The target is an HPt domain-containing protein from Leeuwenhoekiella.

Target sequence: MNSPNLNYVDDLAGDDEKFRSQFIAILKKELPLEIELYRRYMEQEHWKSAAESVHKMKHKLGIAGMDEAYEIAILYEEELKTGAKTSQIAFERELNRLSDFVNDL

Starting nanobody, numbered sequentially along the chain: QVQLVESGGGLVQPGGSLRLSCVASGFKTKDDFMNWFRQAPGKEREFVAGVDGKLFFWYYADSVKGRFTVSRDDAKNTVYLQMNSLKPEDTGVYYCKRGKRSRKPALWGQGTQVTVSS

A model of the two together, with the target as the first chain:
């Protein structure tokens, strides 16, 4: 699995350090809230709402260059729409890797 | 020859709405980073909102989240900024920007003035 990285952010920002910092701040603010909502919806067995949270977090996996984790999230989002959760352990492992990476930025 | 042309700015009262357009010529926007920036008099240019056409991902500065929406029409090669619940602090020149990607350089539009005043 690809290690998390900022290649996407560097492409997006180029030499504009102020914008780069603002974009990273957006990631650092949004991801913890999305994780909190995801965990709450899973505990409540609100599968469709959990799938919406996975949808948002999937984009952040892509931003972090975690391409294989992105594919896992695509599958998991679709599973949750029908109440299945076969990919849950794999997804949550990758989510922890993303969370640790973003927290250390 | 490539360019971005913004339009739709104007004078509006607080609480009002405006929709800005950014029309691209000489390249297609669908796979690019398309961003809105703004600059108030005497201040540095700041990021407002944007979209990555490749990931279908939208992102917003905190000051505009929930009030502004970026959208696009690929058939018209146009990116929009819908601005609702406008505040005097939103006053400035709004620029459309194609972000740098690989060897494609950044490209700026000429800007369009938005004034939010009583």
């Amino acid at each position: 699995m690809n290690s998390p990285n900022l290649n996407y952010v560097d492409d997006l920002a180029g030499d504009d350090e102020k914008f780069r910092s603002q974009f990273i701040a957006i990631l650092k603010k949004e991801l913890p809230l999305e994780i909190e909502l995801y965990r709450r919806y899973m505990e409540q067995e609100h599968w469709k709402s959990a799938a919406e949270s996975v949808h948002k977090m999937k984009h952040k996996l892509g931003i972090a260059g975690m391409d294989e984790a992105y594919e896992i999230a695509i599958l998991y989002e679709e599973e949750l729409k029908t109440g299945a959760k076969t990919s849950q352990i794999a997804f949550e492992r990758e989510l922890n890797r993303l969370s640790d990476f973003v927290n250390d930025l | 020859q490539v360019q971005l042309v913004e339009s739709g700015g104007g004078l509006v009262q607080p609480g009002g709405s405006l929709r800005l357009s950014c029309v691209a010529s000489g390249f297609k926007t669908k796979d690019d980073f398309m961003n809105w920036f703004r600059q108030a008099p005497g201040k540095e240019r700041e990021f407002v909102a944007g979209v990555d056409g490749k990931l279908f991902f939208w992102y917003y500065a905190d000051s505009v989240k929930g009030r502004f929406t970026v959208s696009r029409d690929d058939a018209k090669n146009t990116v929009y900024l819908q601005m609702n619940s406008l505040k005097p602090e939103d006053t400035g020149v709004y620029y459309c920007k194609r972000g740098k990607r690989s060897r494609k350089p950044a490209l700026w539009g000429q800007g369009t003035q938005v004034t939010v005043s009583s």

All structures and outcomes described here are model predictions, and none has been tested experimentally.

## Candidate 1: F57Y

F57Y alters CDR2 of the starting binder, which has no reliable pose from which to read contacts. The variant's predicted grip on the target tightens greatly, and it becomes the current lead. Tyr57 rests against target Phe23, His59 and Ile63 and hydrogen-bonds to Glu30. The added hydroxyl probably anchors the ring beside this largely hydrophobic patch.

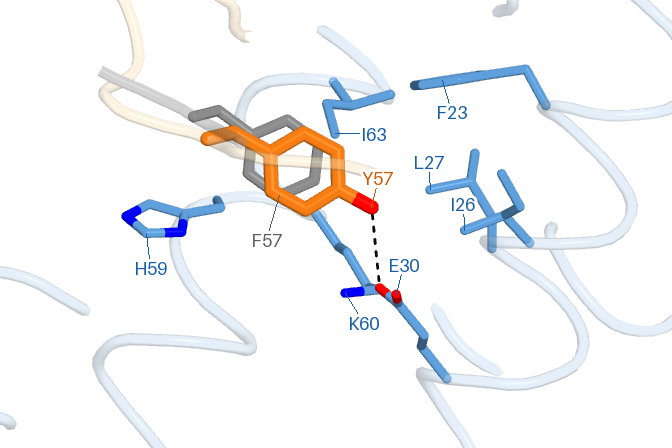
F57Y near target Phe23, Glu30, His59 and Ile63, with the old side chain gray, the new one orange and target residues blue. Dashes in these pictures mark polar contacts in a single prediction; only those that persist from model to model count as bonds in the text.

## Candidate 2: L55F

L55F enlarges a CDR2 leucine that lies against target Tyr8 and Gly62. Relative to the current lead, predicted binding deteriorates sharply. No dependable pose emerges, perhaps because the loop in this form cannot accommodate the ring.

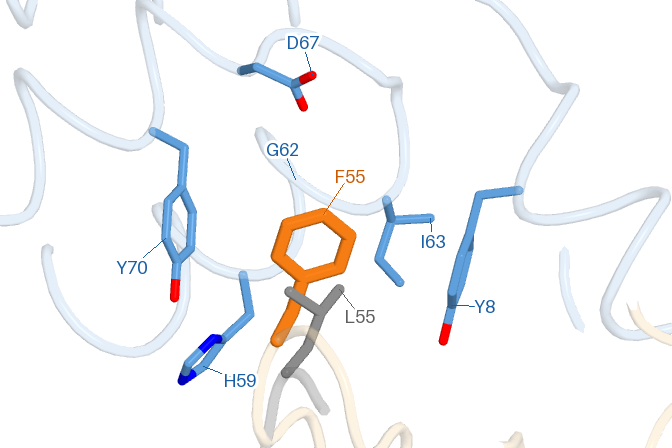
L55F near target Tyr8, His59, Gly62, Ile63 and Tyr70.

## Candidate 3: D52G and L55Q

D52G removes a CDR2 side chain that touches and hydrogen-bonds to target Tyr8, while L55Q replaces the leucine against Tyr8 and Gly62. The model suggests that this variant may well bind far less tightly than the current lead. Its placement is uncertain, and either the missing carboxylate or the more polar residue 55 could be responsible.

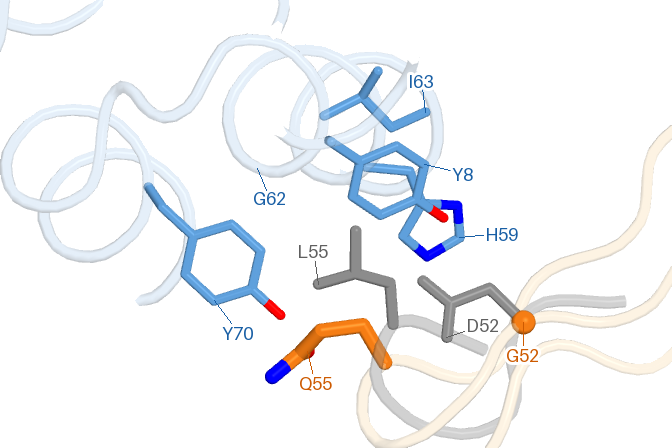
D52G and L55Q laid onto the earlier pose, near target Tyr8, Gly62 and Ile63.

## Candidate 4: F56G and G99R

F56G removes a CDR2 ring that grazes target His59, and G99R replaces a CDR3 glycine that scarcely reaches target Leu12. Given both, the binder is expected to bind much better, and it becomes the current lead. The Gly56 backbone hydrogen-bonds to target His59, which binder Leu55 now also touches, and Arg99 bonds to the backbone of target Asp11 and Leu12. Glycine may let CDR2 settle closer, and arginine suits exposed carbonyls at a helix end, but their contributions cannot be separated.

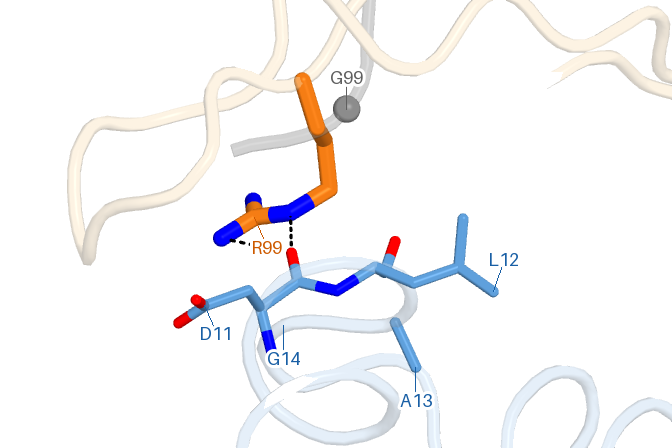
G99R near target Asp11, Leu12, Ala13 and Gly14.

## Candidate 5: K54E and L55F

K54E reverses the charge of a CDR2 residue with no stable target contact, and L55F replaces the leucine now against target Tyr8, His59, Ile63 and Tyr70. Compared with the current lead, the variant shows a large predicted loss of affinity. The pose shifts, and neither new residue holds the target. Binder Phe33, Asp52 and Tyr57 lose their packing on target Asp11, Tyr8 and Phe23, respectively, suggesting a disturbance well beyond the substituted pair.

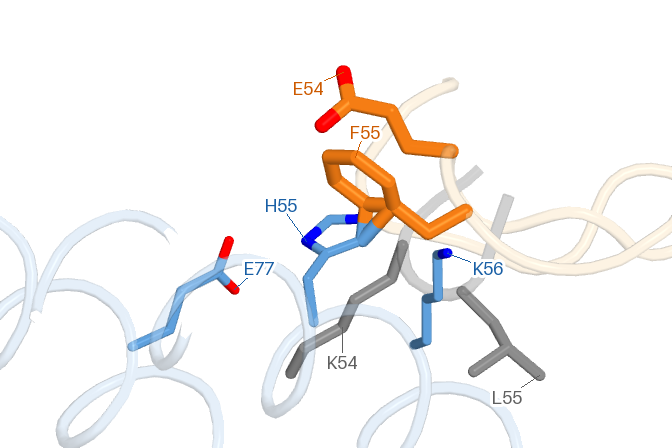
K54E and L55F, with the old binder laid onto the new pose, near target His55, Lys56 and Glu77.

## Candidate 6: S102F

S102F replaces a CDR3 serine in marginal contact with target Asp11. The modelled grip loosens severely. No credible pose remains; a bulky hydrophobic ring may fit poorly beside this acidic residue.

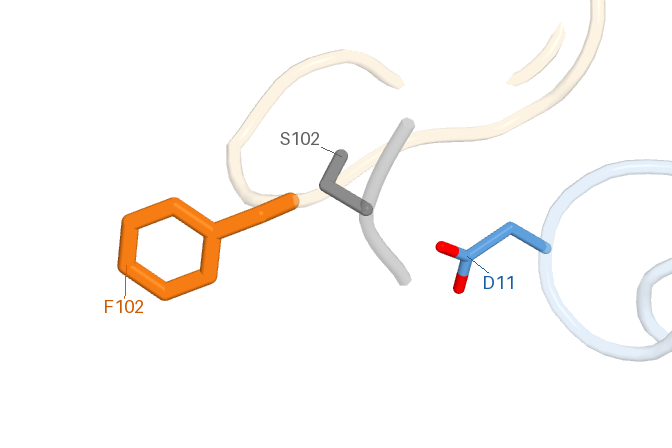
S102F laid onto the earlier pose, near target Asp11.

## Candidate 7: L55F

L55F now appears singly in the binder carrying Gly56 and Arg99, where Leu55 touches target Tyr8, His59, Ile63 and Tyr70. Against the current lead, computed binding deteriorates greatly. Phe55 packs against target Tyr8, Gly62, Ile63 and Tyr70, and its backbone bonds to His59. Binder Lys54 and Tyr57 gain contacts, but binder Phe37 leaves target Phe19, and Gly56 and Arg99 lose their bonds to target His59 and Asp11. The ring appears to fit locally at a cost elsewhere.

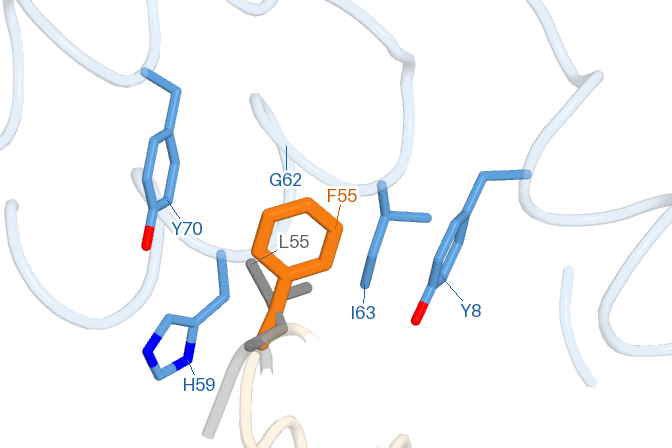
L55F near target Tyr8, His59, Gly62, Ile63 and Tyr70.

## Candidate 8: K54E

K54E by itself alters a binder lysine that makes no lasting target contact. This variant is predicted to bind less tightly than the current lead. Glu54 is likewise unengaged, so contacts do not explain the decline, although added negative charge might disfavor an acidic target.

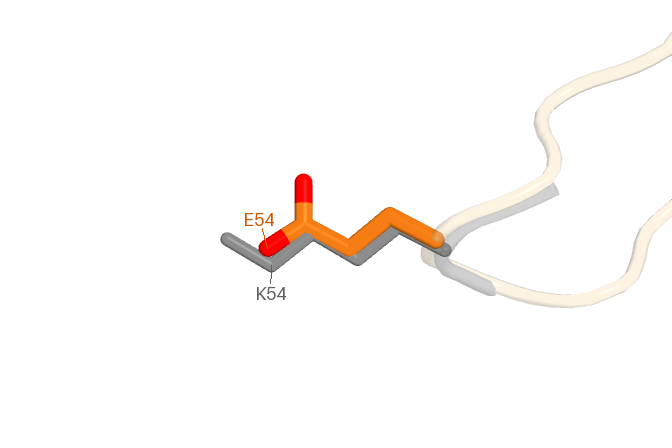
K54E, with no target residue close enough to be drawn.

## Candidate 9: M34S and L55F

M34S changes a CDR1 methionine without steady target contact, while L55F again replaces the leucine against target Tyr8, His59, Ile63 and Tyr70. With both, the binder is expected to bind about as well as the current lead, which is retained. Phe55 sits as in candidate 7 and the Gly56 bond again disappears, but the binder's Phe37 and Arg99 contacts survive. Ser34 does not engage the target, so it presumably offsets the cost of Phe55 indirectly.

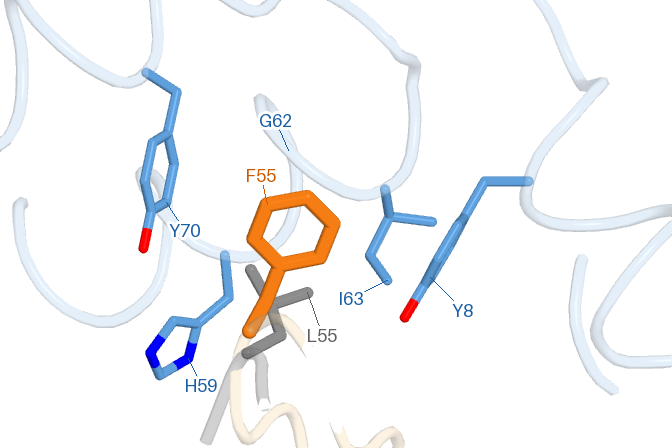
L55F, in the variant also carrying M34S, near target Tyr8, Gly62, Ile63 and Tyr70.

## Candidate 10: D52N and Y57F

D52N neutralizes the aspartate bonded to target Tyr8. Y57F removes the hydroxyl bonded to target Glu30 from the ring against Phe23, His59 and Ile63. Predicted affinity falls far below that of the current lead. In a different pose, Asn52 bonds to target His59 and Tyr70, and Phe57 touches target Ile26, His59 and Ile63. Losing the Glu30 bond is a plausible cause, given candidate 1, though D52N may contribute.

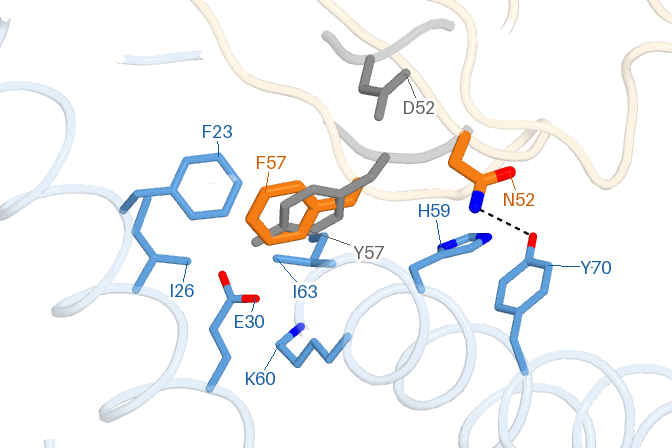
D52N and Y57F near target Ile26, Glu30, His59, Ile63 and Tyr70.

## Candidate 11: F33T

F33T replaces the CDR1 ring lying across target Tyr8, Asp11 and Leu12. The predicted grip loosens drastically. The model cannot place the variant with confidence, and a small, polar threonine probably cannot cover the same surface.

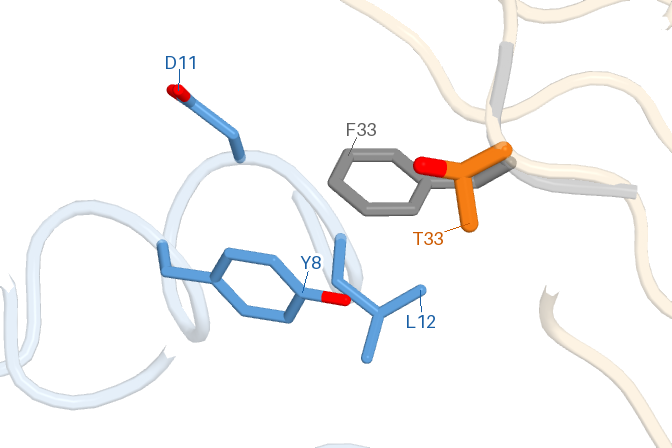
F33T laid onto the earlier pose, near target Tyr8, Asp11 and Leu12.

## Candidate 12: L55F and W58Q

L55F replaces the leucine against target Tyr8, His59, Ile63 and Tyr70, and W58Q replaces a CDR2 tryptophan with no persistent target contact. Predicted binding improves, and the variant becomes the current lead. Phe55 repeats its contacts from candidate 7, and the Gly56 bond is lost. Binder Lys54 gains packing and a backbone hydrogen bond with target Tyr8, and binder Tyr57 reaches target Leu27. Because L55F alone is unfavorable, Gln58 seems to help the loop accommodate the ring, despite not engaging the target itself.

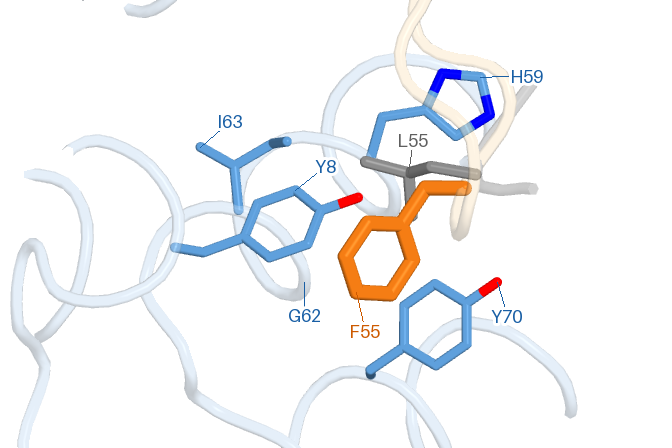
L55F, in the variant also carrying W58Q, near target Tyr8, His59, Gly62, Ile63 and Tyr70.

## Candidate 13: G56S and R99K

G56S alters the glycine now only brushing target His59. R99K replaces the arginine that touches target Gly14 and bonds to the Asp11 backbone. In the model, this variant binds about as tightly as the current lead, which stays in place. Ser56 remains peripheral, Lys99 keeps the backbone bond while packing against target Asp11 and Leu12, and binder Asn35 meets target Phe19. Either long, basic side chain seems adequate at position 99.

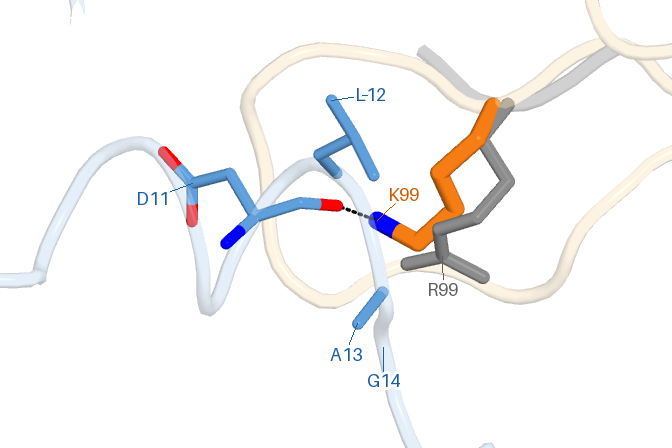
R99K near target Asp11, Leu12, Ala13 and Gly14.

## Candidate 14: Y57K and R99F

Y57K replaces the tyrosine engaging target Phe23, Leu27, Glu30, His59 and Ile63, and R99F replaces the arginine at target Asp11 and Gly14. So altered, the binder is expected to bind far worse. No reliable pose is found. Lysine lacks a broad packing face and phenylalanine's side chain cannot donate a hydrogen bond, so either could account for the loss.

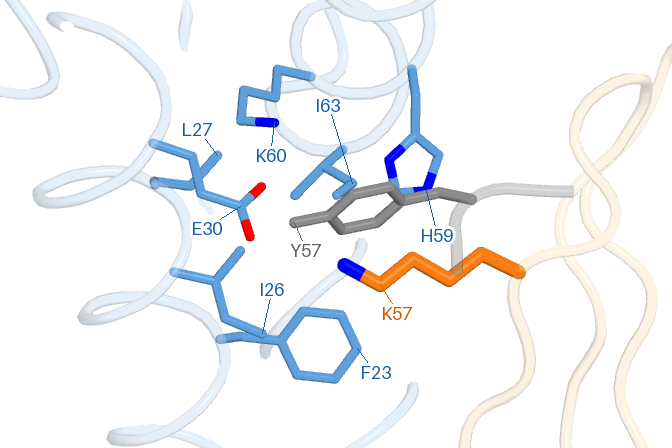
Y57K near target Phe23, Leu27, Glu30, His59 and Ile63.

## Candidate 15: F33A

F33A truncates the binder ring covering target Tyr8, Asp11 and Leu12. Compared with the current lead, the variant shows a predicted loss of affinity. Ala33 only skims target Leu12, while binder Lys54 loses its bond to target Tyr8 and binder Tyr59 leaves Leu12. Arg99 trades its bond to target Asp11 for contacts with Leu12, Asp16 and Phe19. This may partly compensate, which could explain a milder penalty than threonine incurs.

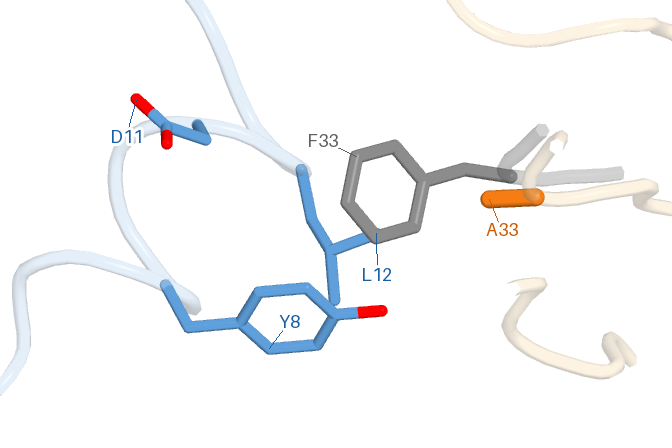
F33A near target Tyr8, Asp11 and Leu12.

## Candidate 16: D52F

D52F replaces the binder aspartate that touches and hydrogen-bonds to target Tyr8. The computed grip loosens greatly. No trustworthy pose results; the ring cannot reproduce the carboxylate's bond and may crowd the site.

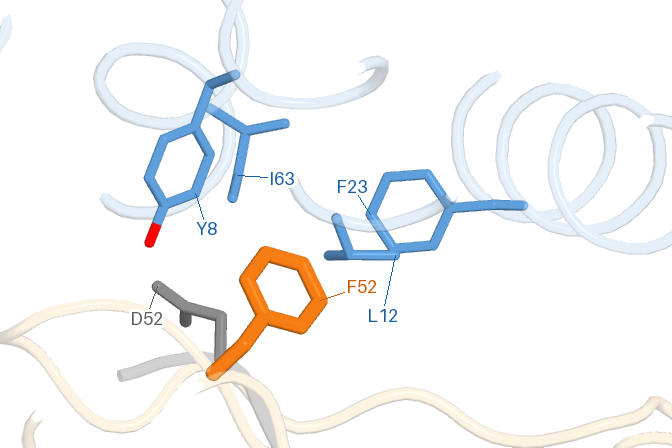
D52F laid onto the earlier pose, near target Tyr8, Leu12, Phe23 and Ile63.

## Candidate 17: F33L and R101I

F33L replaces the ring on target Tyr8, Asp11 and Leu12, and R101I replaces a CDR3 arginine resting on Tyr8. Predicted binding deteriorates sharply relative to the current lead. Leu33 touches target Leu12 and Phe19, and Ile101 touches Tyr8 and Asp11. Binder Lys54, Tyr59 and Arg99 lose the same contacts as with F33A, suggesting that Phe33 supports its neighbors, though R101I may share responsibility.

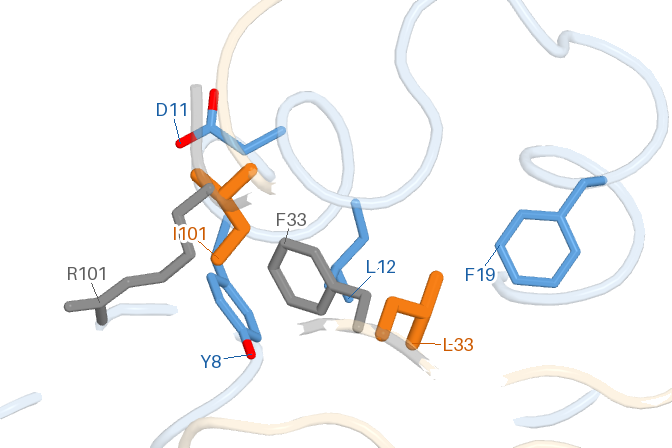
F33L and R101I near target Tyr8, Asp11, Leu12 and Phe19.

## Candidate 18: Y57N

Y57N replaces the tyrosine that packs against target Phe23, Leu27, His59 and Ile63 and bonds to Glu30. The variant is predicted to bind far less tightly than the current lead. Its pose is unresolved, and asparagine is probably too short and polar to span the patch and reach target Glu30.

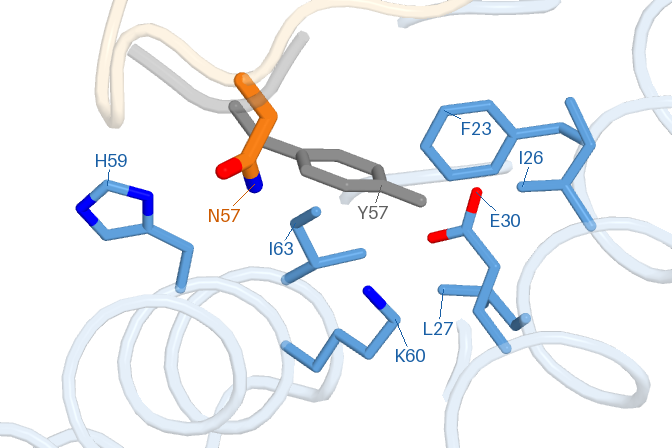
Y57N near target Phe23, Leu27, Glu30, His59 and Ile63.

## What the target wants from a binder

The best design is candidate 12, which carries L55F, F56G, F57Y, W58Q and G99R. It has a confidently modelled interface and is predicted to bind far better than the starting nanobody.

Final sequence: QVQLVESGGGLVQPGGSLRLSCVASGFKTKDDFMNWFRQAPGKEREFVAGVDGKFGYQYYADSVKGRFTVSRDDAKNTVYLQMNSLKPEDTGVYYCKRRKRSRKPALWGQGTQVTVSS

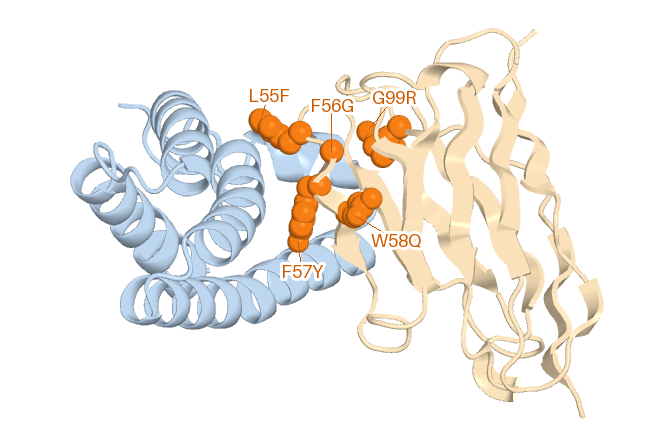
The final complex, with the target pale blue, the binder pale orange and side chains that differ from the start as orange spheres.

The predictions favor aromatic coverage of the target's helices, secured by hydrogen bonds. Binder position 57 calls for tyrosine, whose ring covers the patch around target Phe23 and Ile63 while its hydroxyl reaches Glu30. Position 33 prefers phenylalanine over target Tyr8 and Leu12, and position 52 aspartate beside Tyr8. The favored designs have a small residue at 56 and arginine or lysine at 99, facing the target Asp11 backbone. Phenylalanine at 55 is favored only with Gln58, and tolerated with Ser34; otherwise leucine is preferred.

Other binder contacts are modelled but not probed by substitution. Phe37, Phe47 and Tyr59 converge on target Phe19, while Glu44, Asp62, Lys65 and Lys97 form salt bridges with target Lys18, Lys29, Glu30 and Asp16, respectively.

The predictions argue against removing the rings at binder positions 33 and 57, placing phenylalanine at 52 or 102, or introducing glutamate at 54. They also caution against judging a substitution by its own contacts, since Phe55 makes the same ones in variants with very different outcomes.